# Editing a minibinder against a fungal hemopexin domain protein

The surface covered by the binder consisted mostly of loops, with a few strand residues and a histidine from a helix. It was rich in acidic side chains, interspersed with basic and small uncharged ones. It belonged to the target, a hemopexin domain protein from Ceratobasidium sp. AG-Ba.

Target sequence: MTGNGRAALNIQGTNETYFFHNQKYCKIQWHPGKTEGEKVTEGPNSIDKEWQALRKAGFKQVDAALEIGNNMAYIFCGKKYCRVRGKDEMIGNVQNISSGWPSLKEAKFETVDAALRTPGHPNQAYFFSGNKYVRVEFQVGQTNDRIVDGPKSIHEGWPNLAFREIDMALPRPDNDQQGVYLFSEDKYMQVKVDVGGPNDEVISDEREVAKYWPALKEAGFYH

The binder was an 86-residue minibinder that met this surface with its N-terminal loop, its first helix and a little of its second helix.

Starting sequence: MRRSRYGRMTPEESEEYDRLYFEFRDYRRAVRADPKLRDDPEFKEAIRRKDEAEDALRAQGFATFDPNFKELIASLKALLARAAAQ

This is the structural model for those sequences.
Amino acid sequence: MTGNGRAALNIQGTNETYFFHNQKYCKIQWHPGKTEGEKVTEGPNSIDKEWQALRKAGFKQVDAALEIGNNMAYIFCGKKYCRVRGKDEMIGNVQNISSGWPSLKEAKFETVDAALRTPGHPNQAYFFSGNKYVRVEFQVGQTNDRIVDGPKSIHEGWPNLAFREIDMALPRPDNDQQGVYLFSEDKYMQVKVDVGGPNDEVISDEREVAKYWPALKEAGFYH
Amino acid sequence: MRRSRYGRMTPEESEEYDRLYFEFRDYRRAVRADPKLRDDPEFKEAIRRKDEAEDALRAQGFATFDPNFKELIASLKALLARAAAQ
Repeated sequence: MTGNGRAALNIQGTNETYFFHNQKYCKIQWHPGKTEGEKVTEGPNSIDKEWQALRKAGFKQVDAALEIGNNMAYIFCGKKYCRVRGKDEMIGNVQNISSGWPSLKEAKFETVDAALRTPGHPNQAYFFSGNKYVRVEFQVGQTNDRIVDGPKSIHEGWPNLAFREIDMALPRPDNDQQGVYLFSEDKYMQVKVDVGGPNDEVISDEREVAKYWPALKEAGFYH
Repeated sequence: MRRSRYGRMTPEESEEYDRLYFEFRDYRRAVRADPKLRDDPEFKEAIRRKDEAEDALRAQGFATFDPNFKELIASLKALLARAAAQ
């Protein structure tokens, strides 16, 4: 089974975000709530050619990315993941999700479609796989993560979403407690997450990505 | 106060919707993997019709698991079959 190949990774301390789409990525400058000034500032380029850390990992696409501070991220591809700092440094080795994420193994998530730091909970994250999600508590660099909610169907835990699967998650870079963007195929929504409850506030109802993200359309990632 | 977008579905209806949704998605992705097919006007119109039908059903509070998905799946299969025959 091939992963979804779609992920977003905010660049700490900036208004720019890496977007991964199939075998390509681009960097986009943007401001929440505005399309003015949104522009591609790098790429689209080949992941394999420009991301030395991911080339070393053998990752030709990115299914999910999770920010973990200090310019680091966990990168998920197929049944594997690695930790990177920027494009060029792989920290440690490529690992299997089932061995490095006991919580995801327990949830029976063989692959990860999207990942999102839990708003207001710095040691927690949401993971999405198929029609399900799980919320976990974790420590960077450790394998002692544990499930704190789920696994549950997305429809059960996120009843205000129009989506039965999430393929990319993007927190607002200015304040993730004010909103996160959740993507599914050609559409996205923006919600304010109700951690531990089902009352997520819809900030932007279902919208076409190509219409409301002109830089993603310009990069050829959405039509 | 916001309800589930499909909050009137029974568990059985929700399961059937998911089955149809993922089947449709798999065929849609197969069509999009072929550059000649992903820009095909028939494919784009089929997707537009699906979205329009779903919006109409949601406005009435009904599930979207009806035959429209099955017709779209059949259309996508036909597109793939024609491309493979060439």

All structures and binding changes described here were computed, and none was confirmed by measurement. A script chose the edits, and each trial was built on the best design so far and compared with it.

## Trial 1: R2H

R2H left predicted binding about the same and was not kept. In the binder's N-terminal loop, Arg2 had formed a salt bridge with target Asp205, whereas histidine found no lasting partner. Elsewhere, binder Arg5, Arg29 and Arg32 gained packing contacts, while binder Tyr6 lost its contact with target His155. Either the bridge mattered little or these shifts offset its loss.

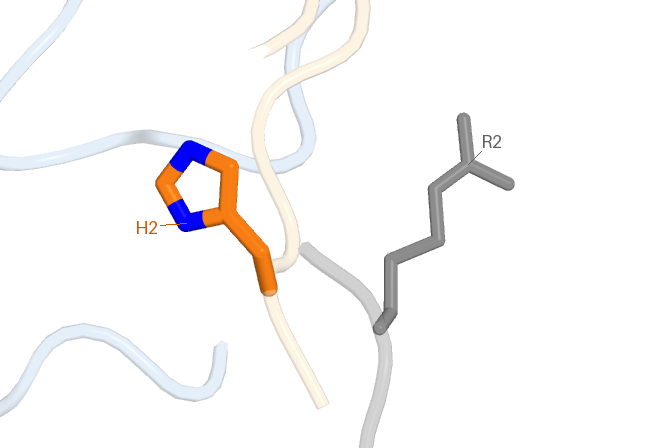
R2H, with the old binder laid onto the new pose, the old side chain gray and the new one orange; target residues, blue in close-ups, are too distant to appear here. Only one of the repeated predictions is pictured each time, with dashes for its possible hydrogen bonds; some don't hold up in repeat predictions, and the text doesn't count them.

## Trial 2: F22S

F22S was predicted to weaken binding and was discarded. From the first helix, binder Phe22 had rested against target Gly130, Asn131 and Glu165. The serine variant could not be placed reliably on the target, so its contacts were unknown, but such a small side chain probably could not cover the same patch.

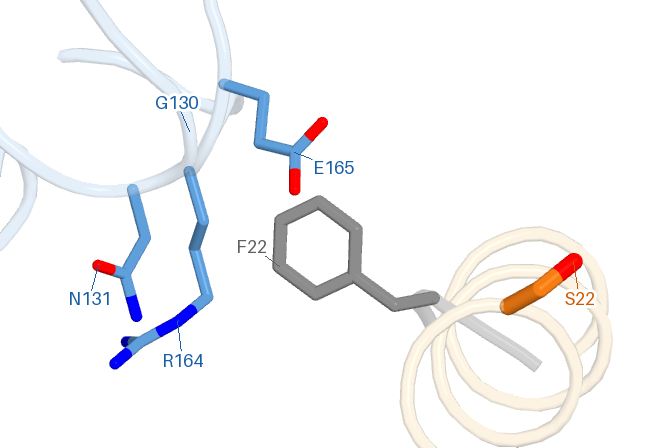
F22S beside target Gly130, Asn131, Arg164 and Glu165.

## Trial 3: S14H

S14H was predicted to strengthen binding and was carried forward. Ser14, in the binder's first helix, had hydrogen-bonded to target Arg164. Histidine preserved that bond and also lay against target His155, while binder Arg5 gained contact with target Leu161. The ring plausibly helped by adding packing surface without giving up a polar interaction.

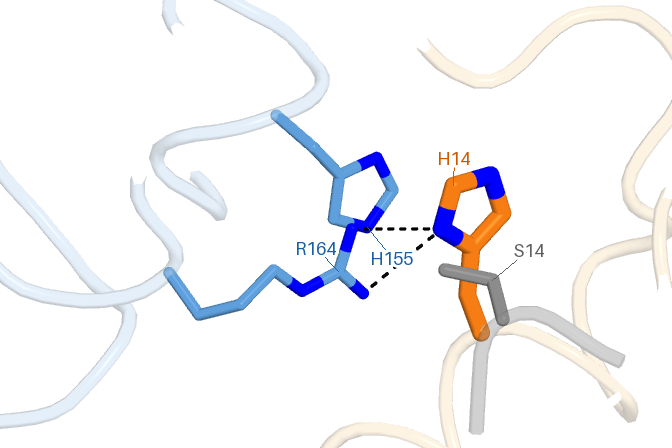
S14H with target His155 and Arg164.

## Trial 4: R25H

With R25H, predicted binding weakened, so the arginine stayed. Binder Arg25, on the first helix, had lain against target Glu165 and formed a salt bridge with it. No dependable arrangement emerged for the variant. Histidine is shorter and usually uncharged, which likely made it a poorer partner for the glutamate.

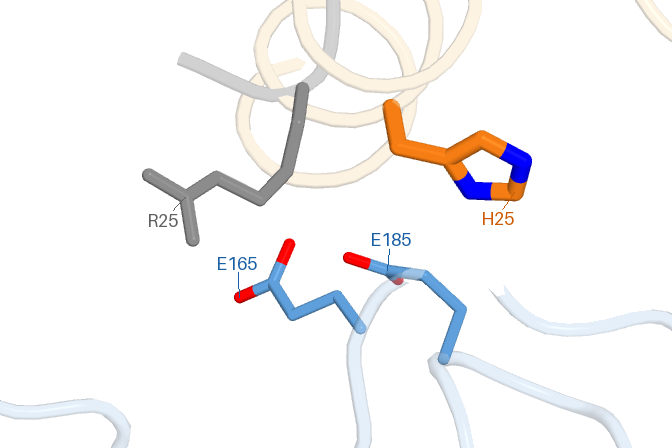
R25H near target Glu165 and Glu185.

## Trial 5: R5F

The edit R5F weakened computed binding and was dropped. In the binder's N-terminal loop, Arg5 had made a backbone-to-backbone hydrogen bond with target Pro159, run along Asn160, Leu161 and Ala162, and formed a salt bridge with Asp205. Phenylalanine retained only the contact with Ala162. A rigid, neutral ring seemed a poor substitute for a flexible chain with a charged tip. Binder Glu54 also came near the like-charged target Glu206.

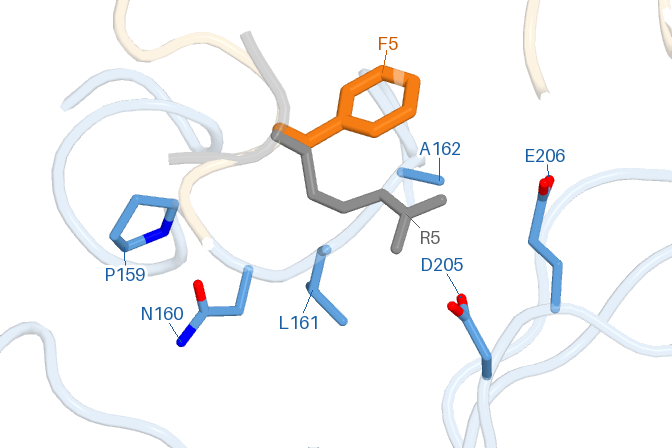
R5F among target Pro159, Asn160, Leu161, Ala162, Asp205 and Glu206.

## Trial 6: H14E

H14E was predicted to weaken binding greatly, and histidine was retained. Binder His14 had touched target His155 and hydrogen-bonded to Arg164, but the glutamate variant had no trustworthy placement. An acid might look attractive beside an arginine, yet both serine and histidine fared better here. One possibility is that extra negative charge was costly against a broadly acidic surface.

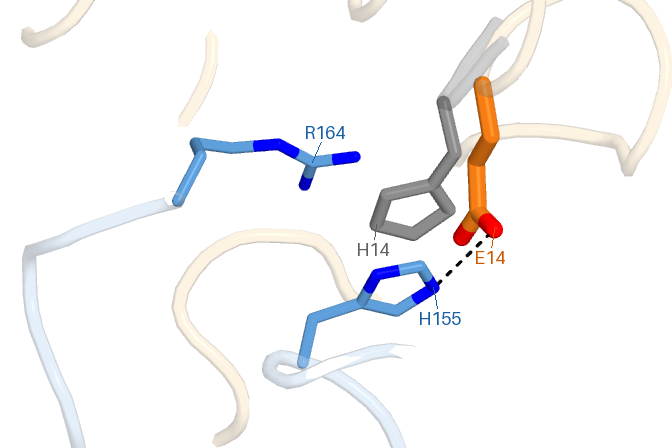
H14E alongside target His155 and Arg164.

## Trial 7: Y17S, F22M and D51S

Together, Y17S, F22M and D51S weakened predicted binding, and none was kept. On the binder's first helix, Tyr17 had leaned on target Arg164, and Phe22 had covered the patch around target Gly130. On its second helix, Asp51 had formed a salt bridge with target Lys187. The variant's position on the target was uncertain, and the loss could not be assigned to any one edit.

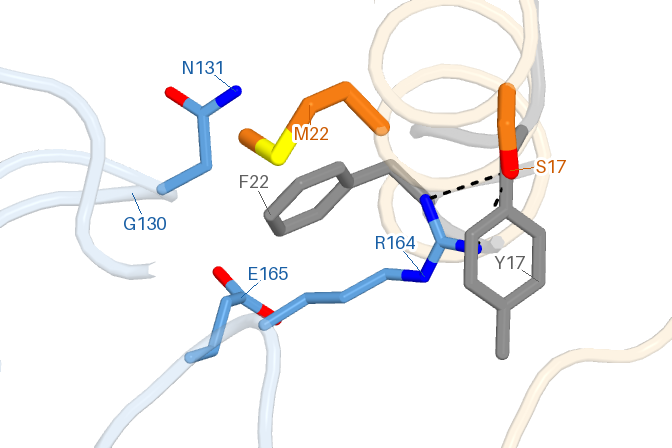
F22M and Y17S with target Gly130, Asn131, Arg164 and Glu165.

## Trial 8: F22E

F22E sharply weakened modelled binding and was rejected. No reliable complex was obtained. Like serine, glutamate removed the binder's ring from target Gly130, Asn131 and Glu165, but it also introduced a negative charge at a position facing Glu165. Repulsion could explain why this loss was large.

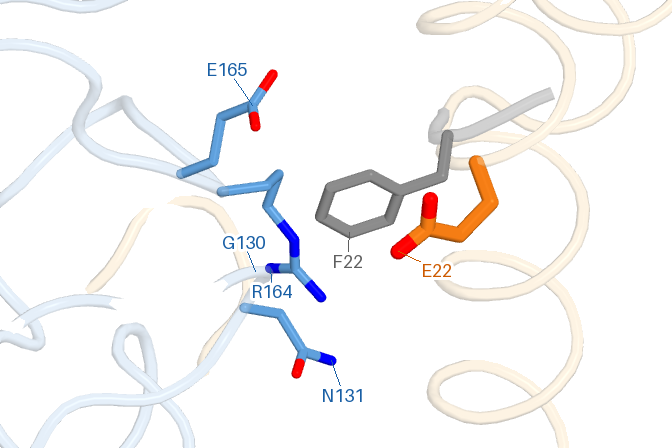
F22E, with the variant laid onto the earlier design's pose, beside target Gly130, Asn131, Arg164 and Glu165.

## Trial 9: R5M, H14S and R25N

The combination of R5M, H14S and R25N was predicted to weaken binding severely and was set aside. It removed the binder arginines that had paired with target Asp205 and Glu165, along with the ring that had met target His155. The new contacts could not be established. Each removal may have contributed, but their shares were not separable.

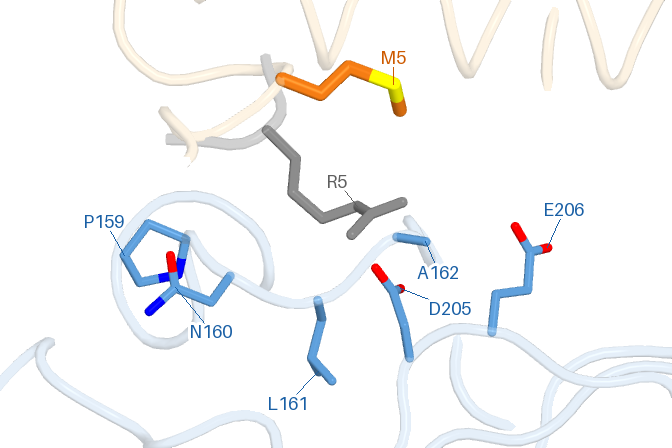
R5M with target Pro159, Asn160, Leu161, Ala162, Asp205 and Glu206.

## Trial 10: F22L

For F22L, the prediction was weaker binding, so binder Phe22 remained. The variant did not settle convincingly on the target. Because leucine is also hydrophobic, the result suggested that hydrophobicity alone was insufficient, and that the broad, flat ring suited target Gly130, Asn131 and Glu165 better than a branched chain.

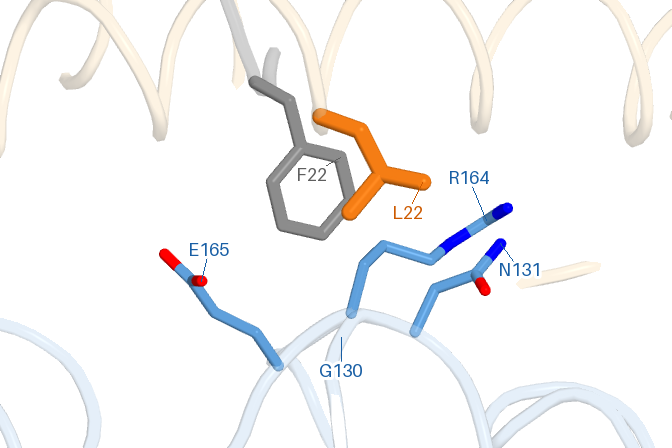
F22L next to target Gly130, Asn131, Arg164 and Glu165.

## Trial 11: R38A and D66K

Together, R38A and D66K strengthened predicted binding, and both were kept. Both lay in binder loops. Arg38 had touched and hydrogen-bonded to target His223, contacts that alanine lacked, while position 66 had no stable partner before or after. Binder Asp51 also came near the like-charged target Glu208. These contacts did not explain the gain, and neither edit was tested alone.

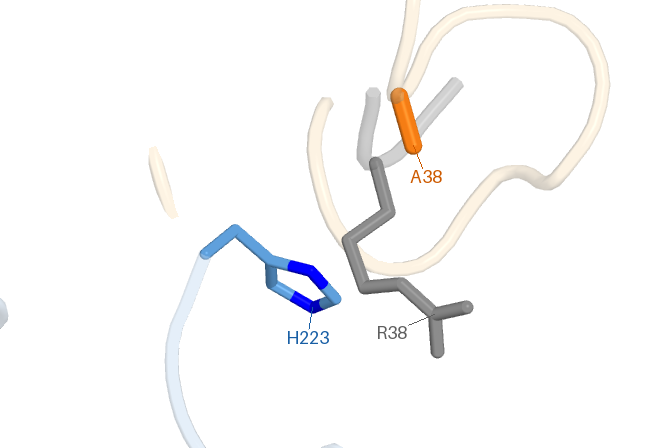
R38A with target His223.

## Trial 12: V31A, K44L and A46V

The combination of V31A, K44L and A46V was predicted to strengthen binding and became the best design so far. Position 31 sat in the binder's first helix, and positions 44 and 46 in its second. None touched the target consistently before or after, so the contacts offered no explanation and singled out no edit.

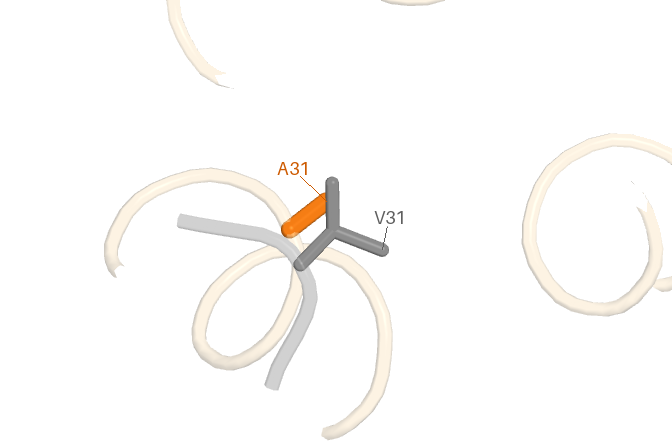
V31A, with no target residue near enough to be drawn.

## Trial 13: M1Q

M1Q strengthened computed binding and was carried forward. Neither methionine nor glutamine at the binder's N-terminus held a persistent contact with the target. Elsewhere, binder Tyr21 gained a hydrogen bond to target Glu185, and binder Arg25 gained a salt bridge with target Asp113 and packing against Glu165. The salt bridges from binder Arg29 to target Glu185 and from binder Asp51 to target Lys187 disappeared. The benefit was presumably indirect, by an unclear route.

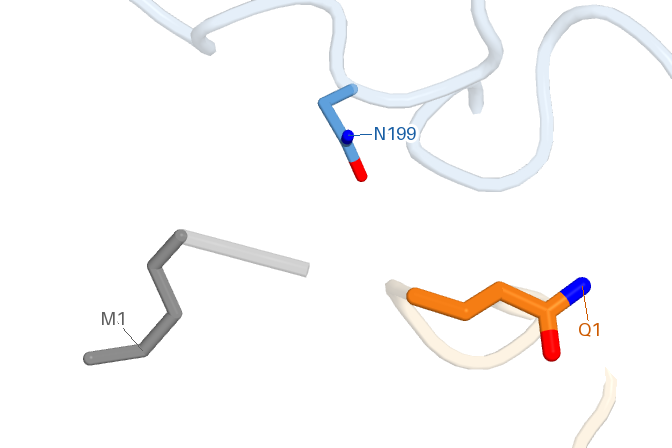
M1Q near target Asn199, with the old binder laid onto the new pose.

## Trial 14: L44K

L44K, which restored the original lysine, was predicted to weaken binding and was not adopted. By now binder Leu44 rested against target His223, and lysine did so too. However, binder Arg32 lost its packing against target His21, as did binder Arg58 against target Ala162. This reversal isolated an edit from trial 12 and supported leucine, perhaps because an uncharged side chain sat more comfortably on the histidine ring.

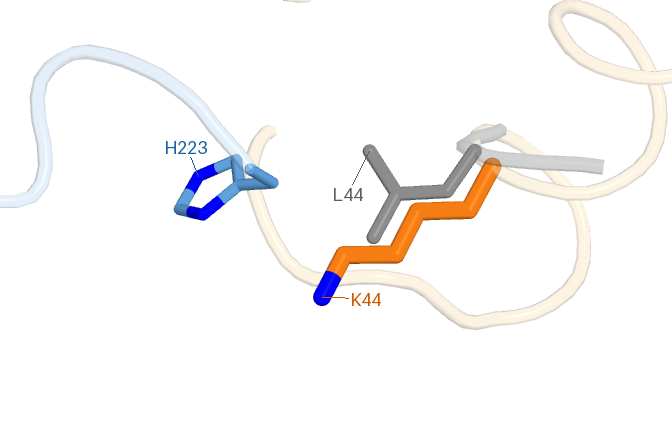
L44K beside target His223.

## Trial 15: R5F

R5F, tried on the updated design, again weakened predicted binding and was discarded. Binder Phe5 lay against target Arg164, abandoning arginine's hydrogen bonds and packing along target Pro159 to Ala162 and its salt bridge with Asp205. Binder His14 also lost contact with target His155. Although binder Arg2 picked up target Ala162 and Asp205, this apparently did not compensate.

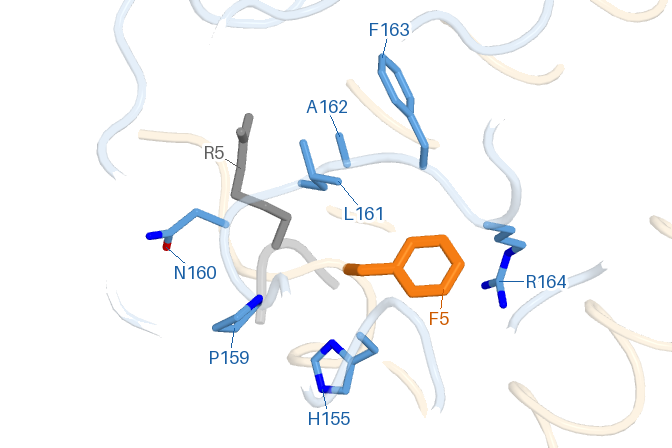
R5F with target His155 and the stretch from Pro159 to Arg164.

## Trial 16: R2I, I47H and D51A

Modelled binding weakened with R2I, I47H and D51A, and all were dropped. Binder Arg2 had rested on target Asn160, which isoleucine only grazed. In the binder's second helix, His47 packed against and hydrogen-bonded to target Asp186, which Ile47 had scarcely reached, and Ala51 removed a negative charge near target Glu185 and Asp186. Those helix changes looked favorable, so the contacts did not readily account for the outcome.

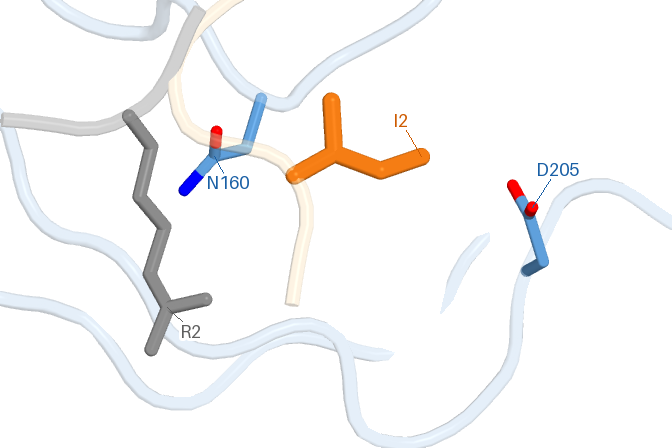
R2I near target Asn160 and Asp205, with the old binder laid onto the new pose.

## Trial 17: Y6L and D51E

Y6L and D51E were jointly predicted to weaken binding, leaving the best design so far unchanged. In the binder's N-terminal loop, Leu6 maintained tyrosine's packing against target Arg164 but lost its hydrogen bond to the backbone of target Ala162. Binder Glu51 stayed near target Glu185 and Asp186 and now pressed against the latter. The lost bond, the crowding of negative charges, or both could have been responsible.

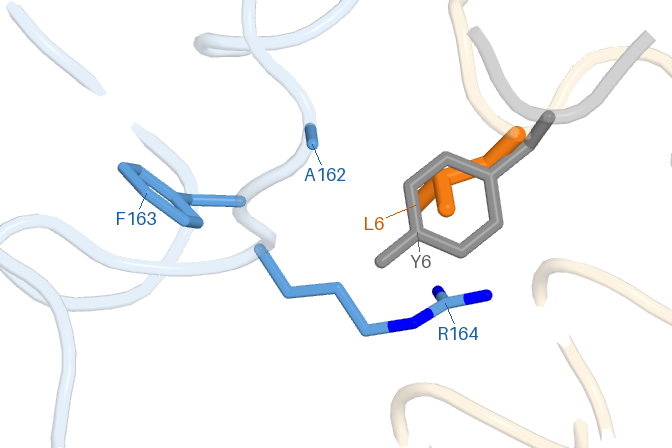
Y6L with target Ala162, Phe163 and Arg164.

## The final design

The overall best was the design from trial 13, carrying M1Q, S14H, V31A, R38A, K44L, A46V and D66K. It was predicted to bind far more strongly than the starting design, and its modelled interface was well defined.

Final sequence: QRRSRYGRMTPEEHEEYDRLYFEFRDYRRAARADPKLADDPEFLEVIRRKDEAEDALRAQGFATFKPNFKELIASLKALLARAAAQ

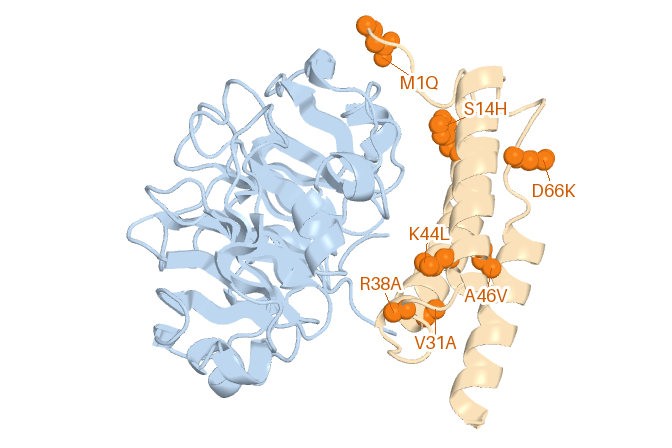
The whole final complex, with the target pale blue, the binder pale orange and the side chains that differ from the start as orange spheres.

## What this target wants from a binder

The predictions favored long, positive side chains at binder positions 5 and 25. Arg5 followed the target loop from Pro159 to Ala162 and paired with Asp205, while Arg25 paired with target Asp113 and Glu165. Binder Arg28, Arg29 and Arg58 also formed salt bridges with target acids, though they were never edited.

Rings were preferred at binder positions 14 and 22: histidine to combine packing against target His155 with a hydrogen bond to Arg164, and phenylalanine to cover target Gly130, Asn131 and Glu165. Binder Tyr6, Tyr17, Asp18 and Tyr21 surrounded target Arg164, but their individual importance was untested. At binder position 44, facing target His223, leucine was favored over lysine.

The predictions argued most strongly against glutamate at binder positions 14 and 22. They also disfavored serine or leucine in place of Phe22, and the loss of the arginine's reach and charge at position 5 or 25.